Engineer: How does a nanobody grip a helix whose methionines and phenylalanine lie among lysines, next to a loop rich in charges and prolines? The target is calcium-binding protein B from Dictyostelium discoideum.

Target sequence: MASKVDYQSGKKHGLQLKNQESELDSIAAEFAGELDEATLSKYKTQFMSYDINNSGDIDHYELQLLMEKINQPKTYLELKKMIEQVDSTGKGAINFRDFIKMMTGKTSSILQKILMFEEMGKKSEQPKGIPQKRSISDLP

Starting nanobody: QLQLVESGGGLVQAGGSMRLSCAASGSSDDAIEGWHRQAPGKQRELVAAILDGMTLYDDSVKGRFTISRDNTKNTVYLQMNSLKVEDTAVYYCARLDFDDGIEWYWGQGTQVTVSS

Structure prediction before any mutation:
């Protein structure tokens, strides 16, 4: 009895990865008129790194692990509130479309601020963690 | 319309101290605020940043510089101690607002010159 679970787990995992990547690419294409390809690729990579089980969204557990990794541990209620600020579907998880909207400032969220602050701490020589560069030329 | 005004720069001897201030004309509780610096011939680099009490520092200034915020004055400070000649630069305060869109705001810059 290659239990349905054992056989289907391996096959389902492969199909889940393939379906997830296709779905993420399709969602990214919705934003191609607003964001350049490099930015969309960066957001896809970030999202996939947070979606540990490749479910296609970031759930409460994955958000908890992320906050612990960046030394900003949160309580269950805090995590729930953070998700609610961004989750347009009400399913208790953050999908990729919601993630892009959060990262581009279309949705005010505590999570966006924390993620951007974390990127600044990584000491990038390139201002890629800074989403807007037009106003630098306004400096005297 | 948000404006950032730096003050407190100038000339100081190595080993000395100096405090920079950055007053913001608008109000926002939800910003990443910080200080960057640009030495002659170098790229602008992050010195320190603050968000809701969380702080971060470039390794070259850790233990010598302290960033802090006075919410009642909407002002961010950079206390610089044990200054070195290598700290000579134009210092810019910066604010990343998360309101309608994500926008960086920069001050005019203030010169800090550390003499040996």
């Amino acid at each position: 009895m290659a239990s349905k679970v054992d056989y289907q787990s391996g096959k389902k995992h492969g199909l889940q990865l393939k379906n997830q990547e296709s779905e993420l690419d399709s969602i990214a294409a919705e934003f191609a008129g607003e964001l350049d390809e490099a930015t969309l690729s960066k957001y896809k990579t970030q999202f996939m790194s947070y979606d540990i089980n490749n479910s296609g969204d970031i759930d409460h557990y994955e958000l908890q692990l992320l906050m612990e990794k960046i030394n900003q541990p949160k309580t269950y209620l805090e995590l729930k509130k953070m998700i609610e600020q961004v989750d347009s579907t009400g399913k208790g998880a953050i999908n990729f479309r919601d993630f892009i909207k959060m990262m581009t400032g279309k949705t005010s969220s505590i999570l966006q601020k924390i993620l951007m602050f974390e990127e600044m701490g990584k000491k990038s020589e390139q201002p890629k963690g800074i989403p807007q560069k037009r106003s630098i030329s306004d400096l005297p | 319309q948000l404006q950032l005004v730096e003050s407190g720069g100038g000339l100081v001897q190595a080993g000395g101290s100096m405090r920079l201030s950055c007053a913001a004309s608008g109000s926002s509780d939800d910003a990443i605020e910080g200080w960057h610096r640009q030495a002659p011939g170098k790229q602008r680099e992050l010195v320190a940043a603050i968000l809701d009490g969380m702080t971060l520092y470039d390794d070259s200034v850790k233990g010598r510089f302290t960033i802090s915020r006075d919410n009642t004055k909407n002002t961010v400070y950079l206390q610089m101690n044990s200054l070195k000649v290598e700290d000579t630069a134009v210092y810019y305060c910066a604010r990343l607002d998360f309101d309608d869109g994500i926008e960086w705001y920069w001050g005019q810059g203030t010169q800090v010159t550390v003499s040996s």

Analyst: It has to cover greasy side chains while accommodating their charged neighbours. All structures and binding effects here are predicted from computer models, not measured. Numbering runs sequentially along each chain, without an antibody scheme. At the start, binder I32, L51 and F98 are among the residues covering the target helix around M116, F117 and M120, and binder D30 forms a salt bridge with target K113.

Engineer: Is M54I/I102P, in CDR2 and CDR3, a favourable change?

Analyst: Yes, it is predicted to be favourable, and it becomes the working design. Binder position 54 keeps target Q72 but loses F117, while position 102 keeps target M116 but loses T104. The pose shifts, and binder F98 reaches target S108. Proline may stiffen CDR3 usefully, but neither replacement can be credited alone.

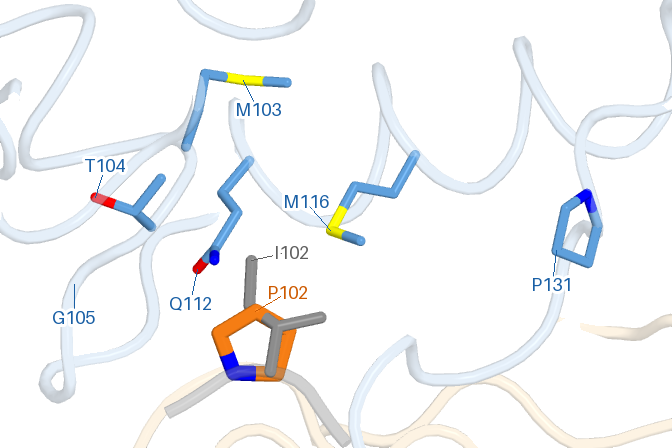
I102P, with the old side chain gray, the new one orange, and target residues including T104 and M116 blue. Each close-up shows one of several predicted models, with close polar atoms joined by dashes; the text counts only contacts that most of the models share.

Engineer: Does G53D in CDR2 help or hurt?

Analyst: Neither, in the prediction, so glycine stays. It has no steady target contact, and aspartate only grazes target Q72. The binder framework gains contacts with target P127, I130 and P131, while binder F98 loses target S108.

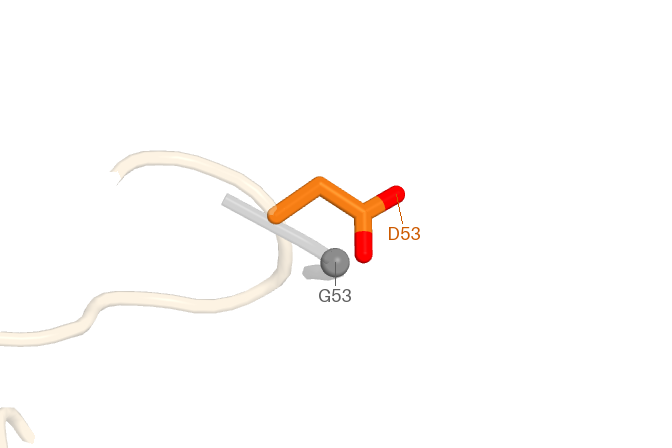
G53D, with no target residue close enough to be drawn.

Engineer: Is A31Y/L56I likely to strengthen binding?

Analyst: No, it is predicted to be neutral and is set aside. Neither alanine nor tyrosine at CDR1 position 31 steadily touches the target. In CDR2, isoleucine keeps leucine's contacts with target F117 and M120 but loses G121. The shifted pose adds contacts with target K113 and P131 and gives up some with M116 and F117, perhaps an even trade.

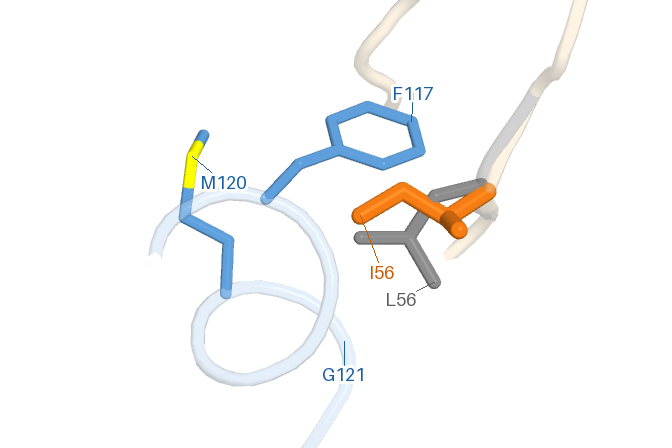
L56I beside target F117, M120 and G121, with the old binder laid onto the new pose.

Engineer: Does the D100E mutant bind more tightly than the working design?

Analyst: No, predicted binding is essentially unchanged despite a shift in pose, so aspartate stays. Either acid at this CDR3 position merely brushes target K106, so the extra methylene appears to buy nothing.

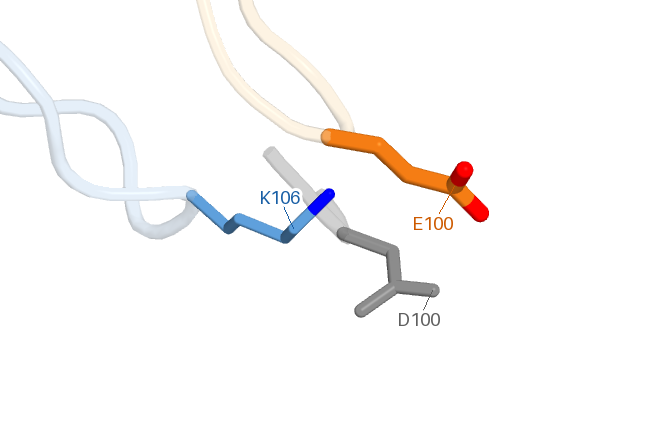
D100E beside target K106.

Engineer: Is F98L an improvement?

Analyst: No, it is a large predicted step backward. In CDR3, phenylalanine lies against target S108, Q112, K113 and M116. With leucine, the binder cannot be placed reliably, so there are no new contacts to interpret. Leucine is also hydrophobic, which suggests that the ring's size and flat shape matter.

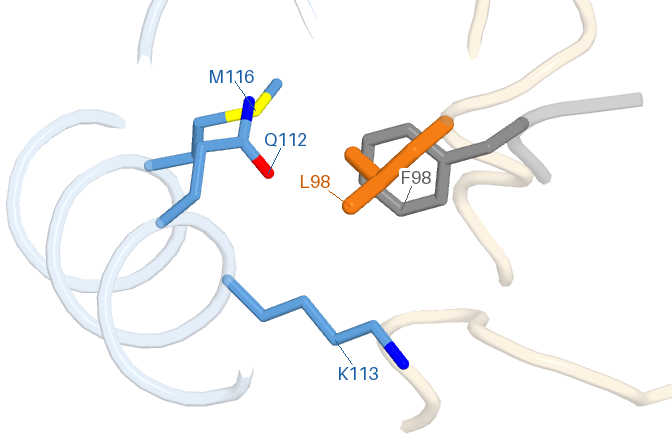
F98L with target Q112, K113 and M116, the old binder overlaid on the new pose.

Engineer: Would I54S be favourable for binding?

Analyst: It is predicted to be neither favourable nor harmful, and isoleucine stays. Isoleucine touches target Q72. Serine hydrogen-bonds to that residue and to the target's I70 backbone, and also touches F117. Elsewhere, contacts are both gained and lost. This position seems to tolerate a small, neutral polar group.

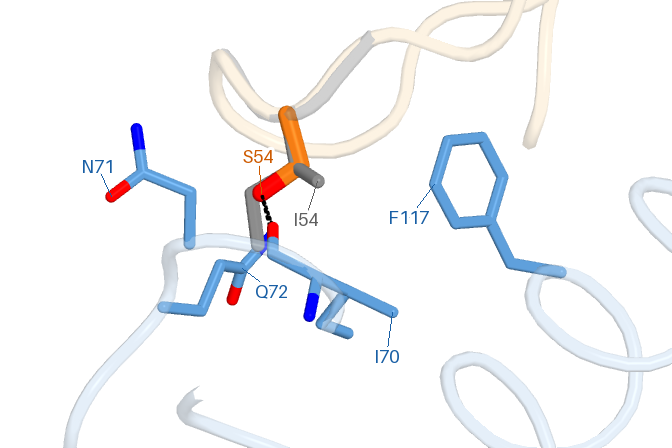
I54S with target I70, N71, Q72 and F117, the old binder overlaid on the new pose.

Engineer: Does W104M in CDR3 help or hurt?

Analyst: It helps predicted binding and joins the working design. Methionine keeps tryptophan's contact with target M120 and adds D138. As the pose shifts, binder R44 hydrogen-bonds to the target's G129 backbone, binder I54 reaches target F117, and binder L96 reaches target M120. A slimmer, flexible side chain may let the surfaces settle together.

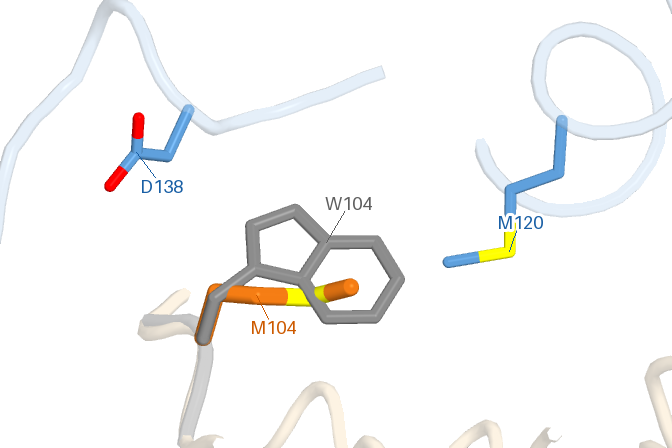
W104M with target M120 and D138, the old binder overlaid on the new pose.

Engineer: Is D58W likely to strengthen binding?

Analyst: No, the expected effect is neutral, so aspartate stays. This CDR2 replacement exchanges a salt bridge to target K123 for contact with S124 and E125. Other contacts along the target loop rearrange, with no apparent net benefit.

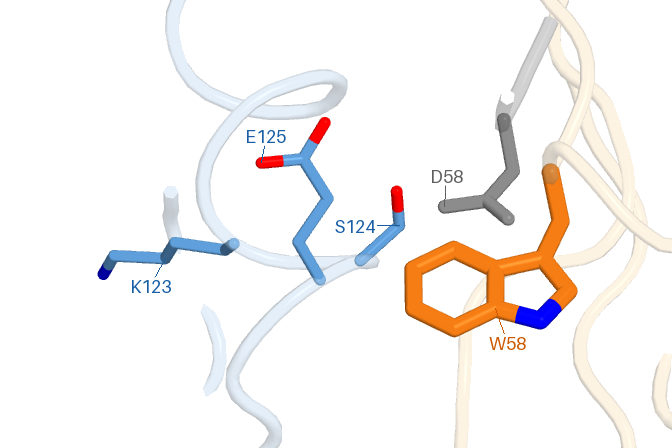
D58W beside target K123, S124 and E125.

Engineer: Does L56I alone make the present working design bind more tightly?

Analyst: No, computed binding is about the same, and leucine stays. Isoleucine keeps target F117 and again loses G121. The two isomers seem to offer comparable hydrophobic cover.

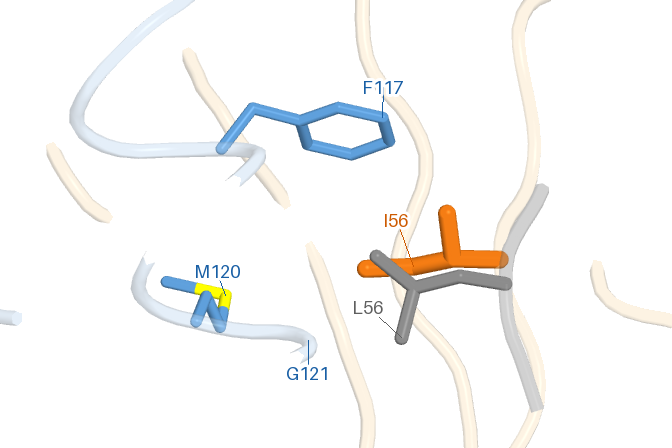
L56I beside target F117, M120 and G121.

Engineer: Is E103Q in CDR3 an improvement?

Analyst: Yes, a slight predicted improvement, and it is carried forward. Glutamate forms a salt bridge with target R134. Glutamine still rests against that arginine and hydrogen-bonds both to it and to the target's S135 backbone. Binder R44 also gains a backbone hydrogen bond with target P127. An amide can donate hydrogen bonds as well as accept them, which may just outweigh the lost charge pair.

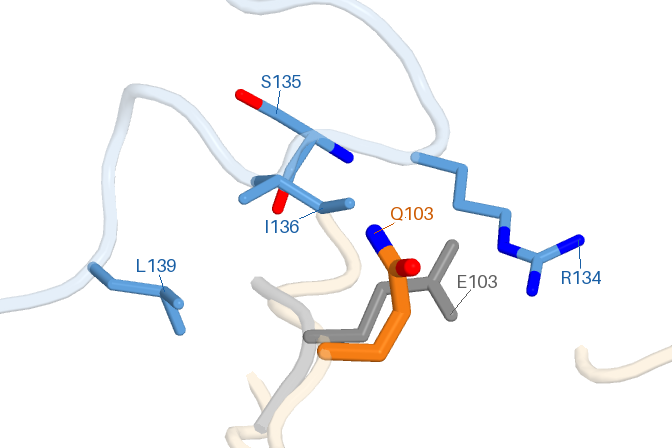
E103Q beside target R134, S135, I136 and L139.

Engineer: Is F98Q/D100Q a favourable change?

Analyst: No, it is predicted to be strongly unfavourable. Binder Q98 keeps target M116, touches T104 and hydrogen-bonds with Q112 and Y43, but lacks the ring's contacts with S108 and K113. Binder position 100 leaves target K106 for a backbone hydrogen bond with T39. The pose shifts, and binder D30 loses its salt bridge. Losing the ring is a plausible cause, given F98L, although this mutant cannot separate the two replacements.

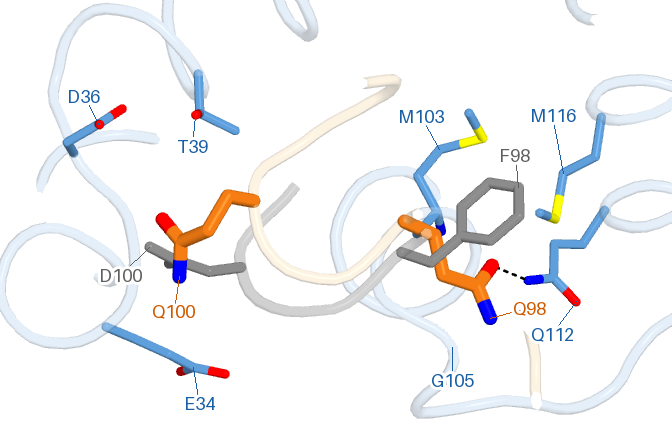
F98Q/D100Q with target residues including T39, Q112 and M116, the old binder overlaid on the new pose.

Engineer: Does I32W in CDR1 help or hurt?

Analyst: It hurts predicted binding badly. Isoleucine spans target M116, F117 and M120. Tryptophan keeps F117 and contacts target K113, hydrogen-bonding to its backbone, but loses both methionines as the pose shifts. The indole is probably too bulky for the place isoleucine occupies.

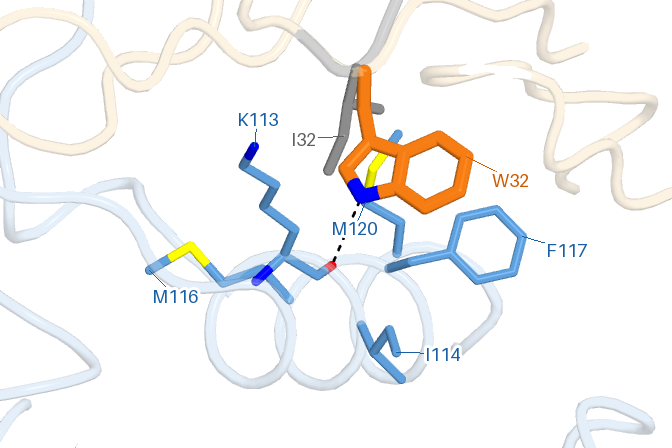
I32W beside target residues including K113, M116, F117 and M120.

Engineer: Is P102W likely to strengthen binding?

Analyst: No, it is expected to weaken it greatly. Proline nestles against target M116 and L139, whereas the tryptophan mutant has no trustworthy placement. Crowding or a loss of CDR3 rigidity could be responsible, but there are no contacts to distinguish them.

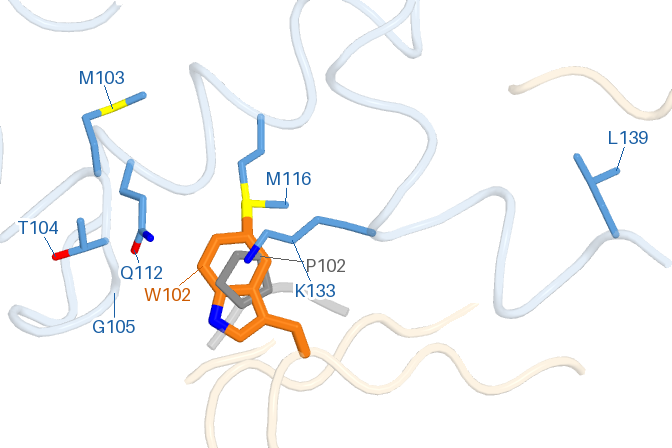
P102W with target residues including T104, M116 and L139.

Engineer: Does the I54D mutant bind more tightly?

Analyst: No, modelled binding is far weaker. Isoleucine's contacts with target Q72 and F117 give way to a salt bridge with target K81, in a different pose. Serine is tolerated here in an earlier working design, so the difficulty may be charge near the target's aromatic ring rather than polarity itself.

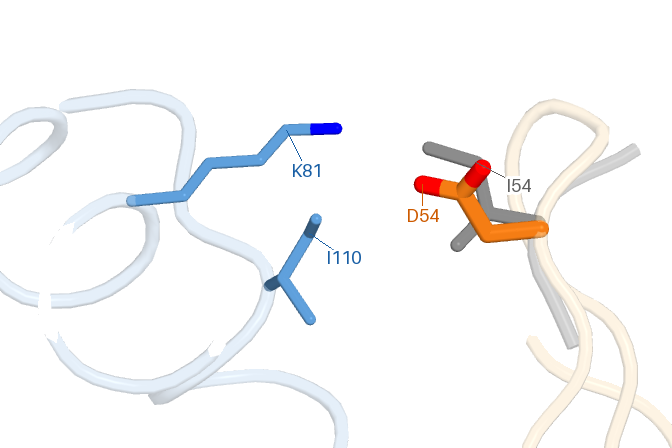
I54D with target K81 and I110, the old binder overlaid on the new pose.

Engineer: Is L56V an improvement over the working design?

Analyst: No, it is a predicted step backward. Valine keeps target F117 and even adds G121, so the local contacts do not explain the result. Amid other rearrangements, binder R44 loses target P127, G129 and P131, which may contribute.

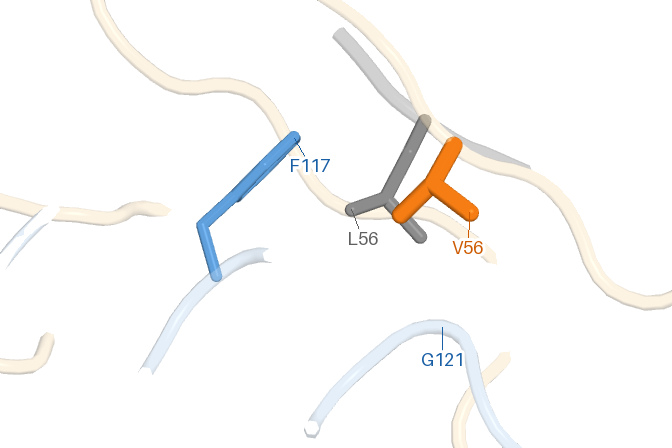
L56V beside target F117 and G121.

Engineer: Which design comes out best overall?

Analyst: The one carrying M54I/I102P/E103Q/W104M. It is predicted to bind far better than the start, with moderate confidence in the modelled interface.

Final sequence: QLQLVESGGGLVQAGGSMRLSCAASGSSDDAIEGWHRQAPGKQRELVAAILDGITLYDDSVKGRFTISRDNTKNTVYLQMNSLKVEDTAVYYCARLDFDDGPQMYWGQGTQVTVSS

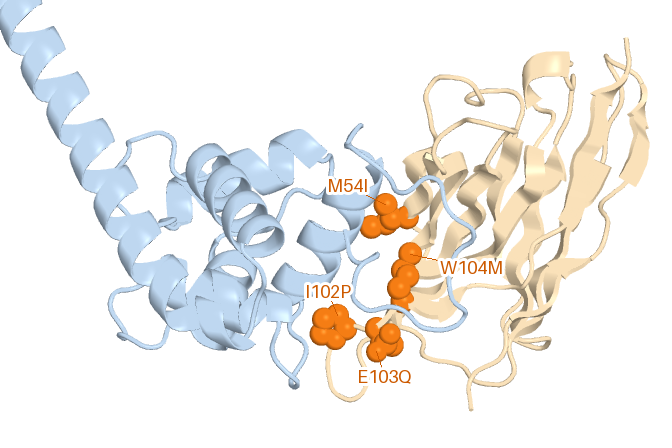
The whole final complex, with the target pale blue, the binder pale orange and side chains that differ from the start as orange spheres.

Engineer: What does this target want from a binder?

Analyst: The predictions favour closely fitted hydrophobic cover over target M116, F117 and M120. On the binder, that means an aromatic ring at 98, a compact aliphatic residue at 32, leucine or isoleucine at 56, and flexible methionine at 104. Proline at 102 and isoleucine at 54 are favoured as a pair, though 54 also tolerates serine.

Around that core, the favoured design pairs binder D30 with target K113 and holds the target loop through hydrogen bonds to its backbone, including those from binder R44, Q103, M104 and W106. A neutral amide at 103 has a slight edge over an acid.

The predictions argue against removing the binder's ring at 98, placing tryptophan at 32 or 102, putting aspartate at 54, or shortening 56 to valine. A new hydrogen bond or salt bridge appears to be poor compensation when the fit over the hydrophobic helix is disturbed.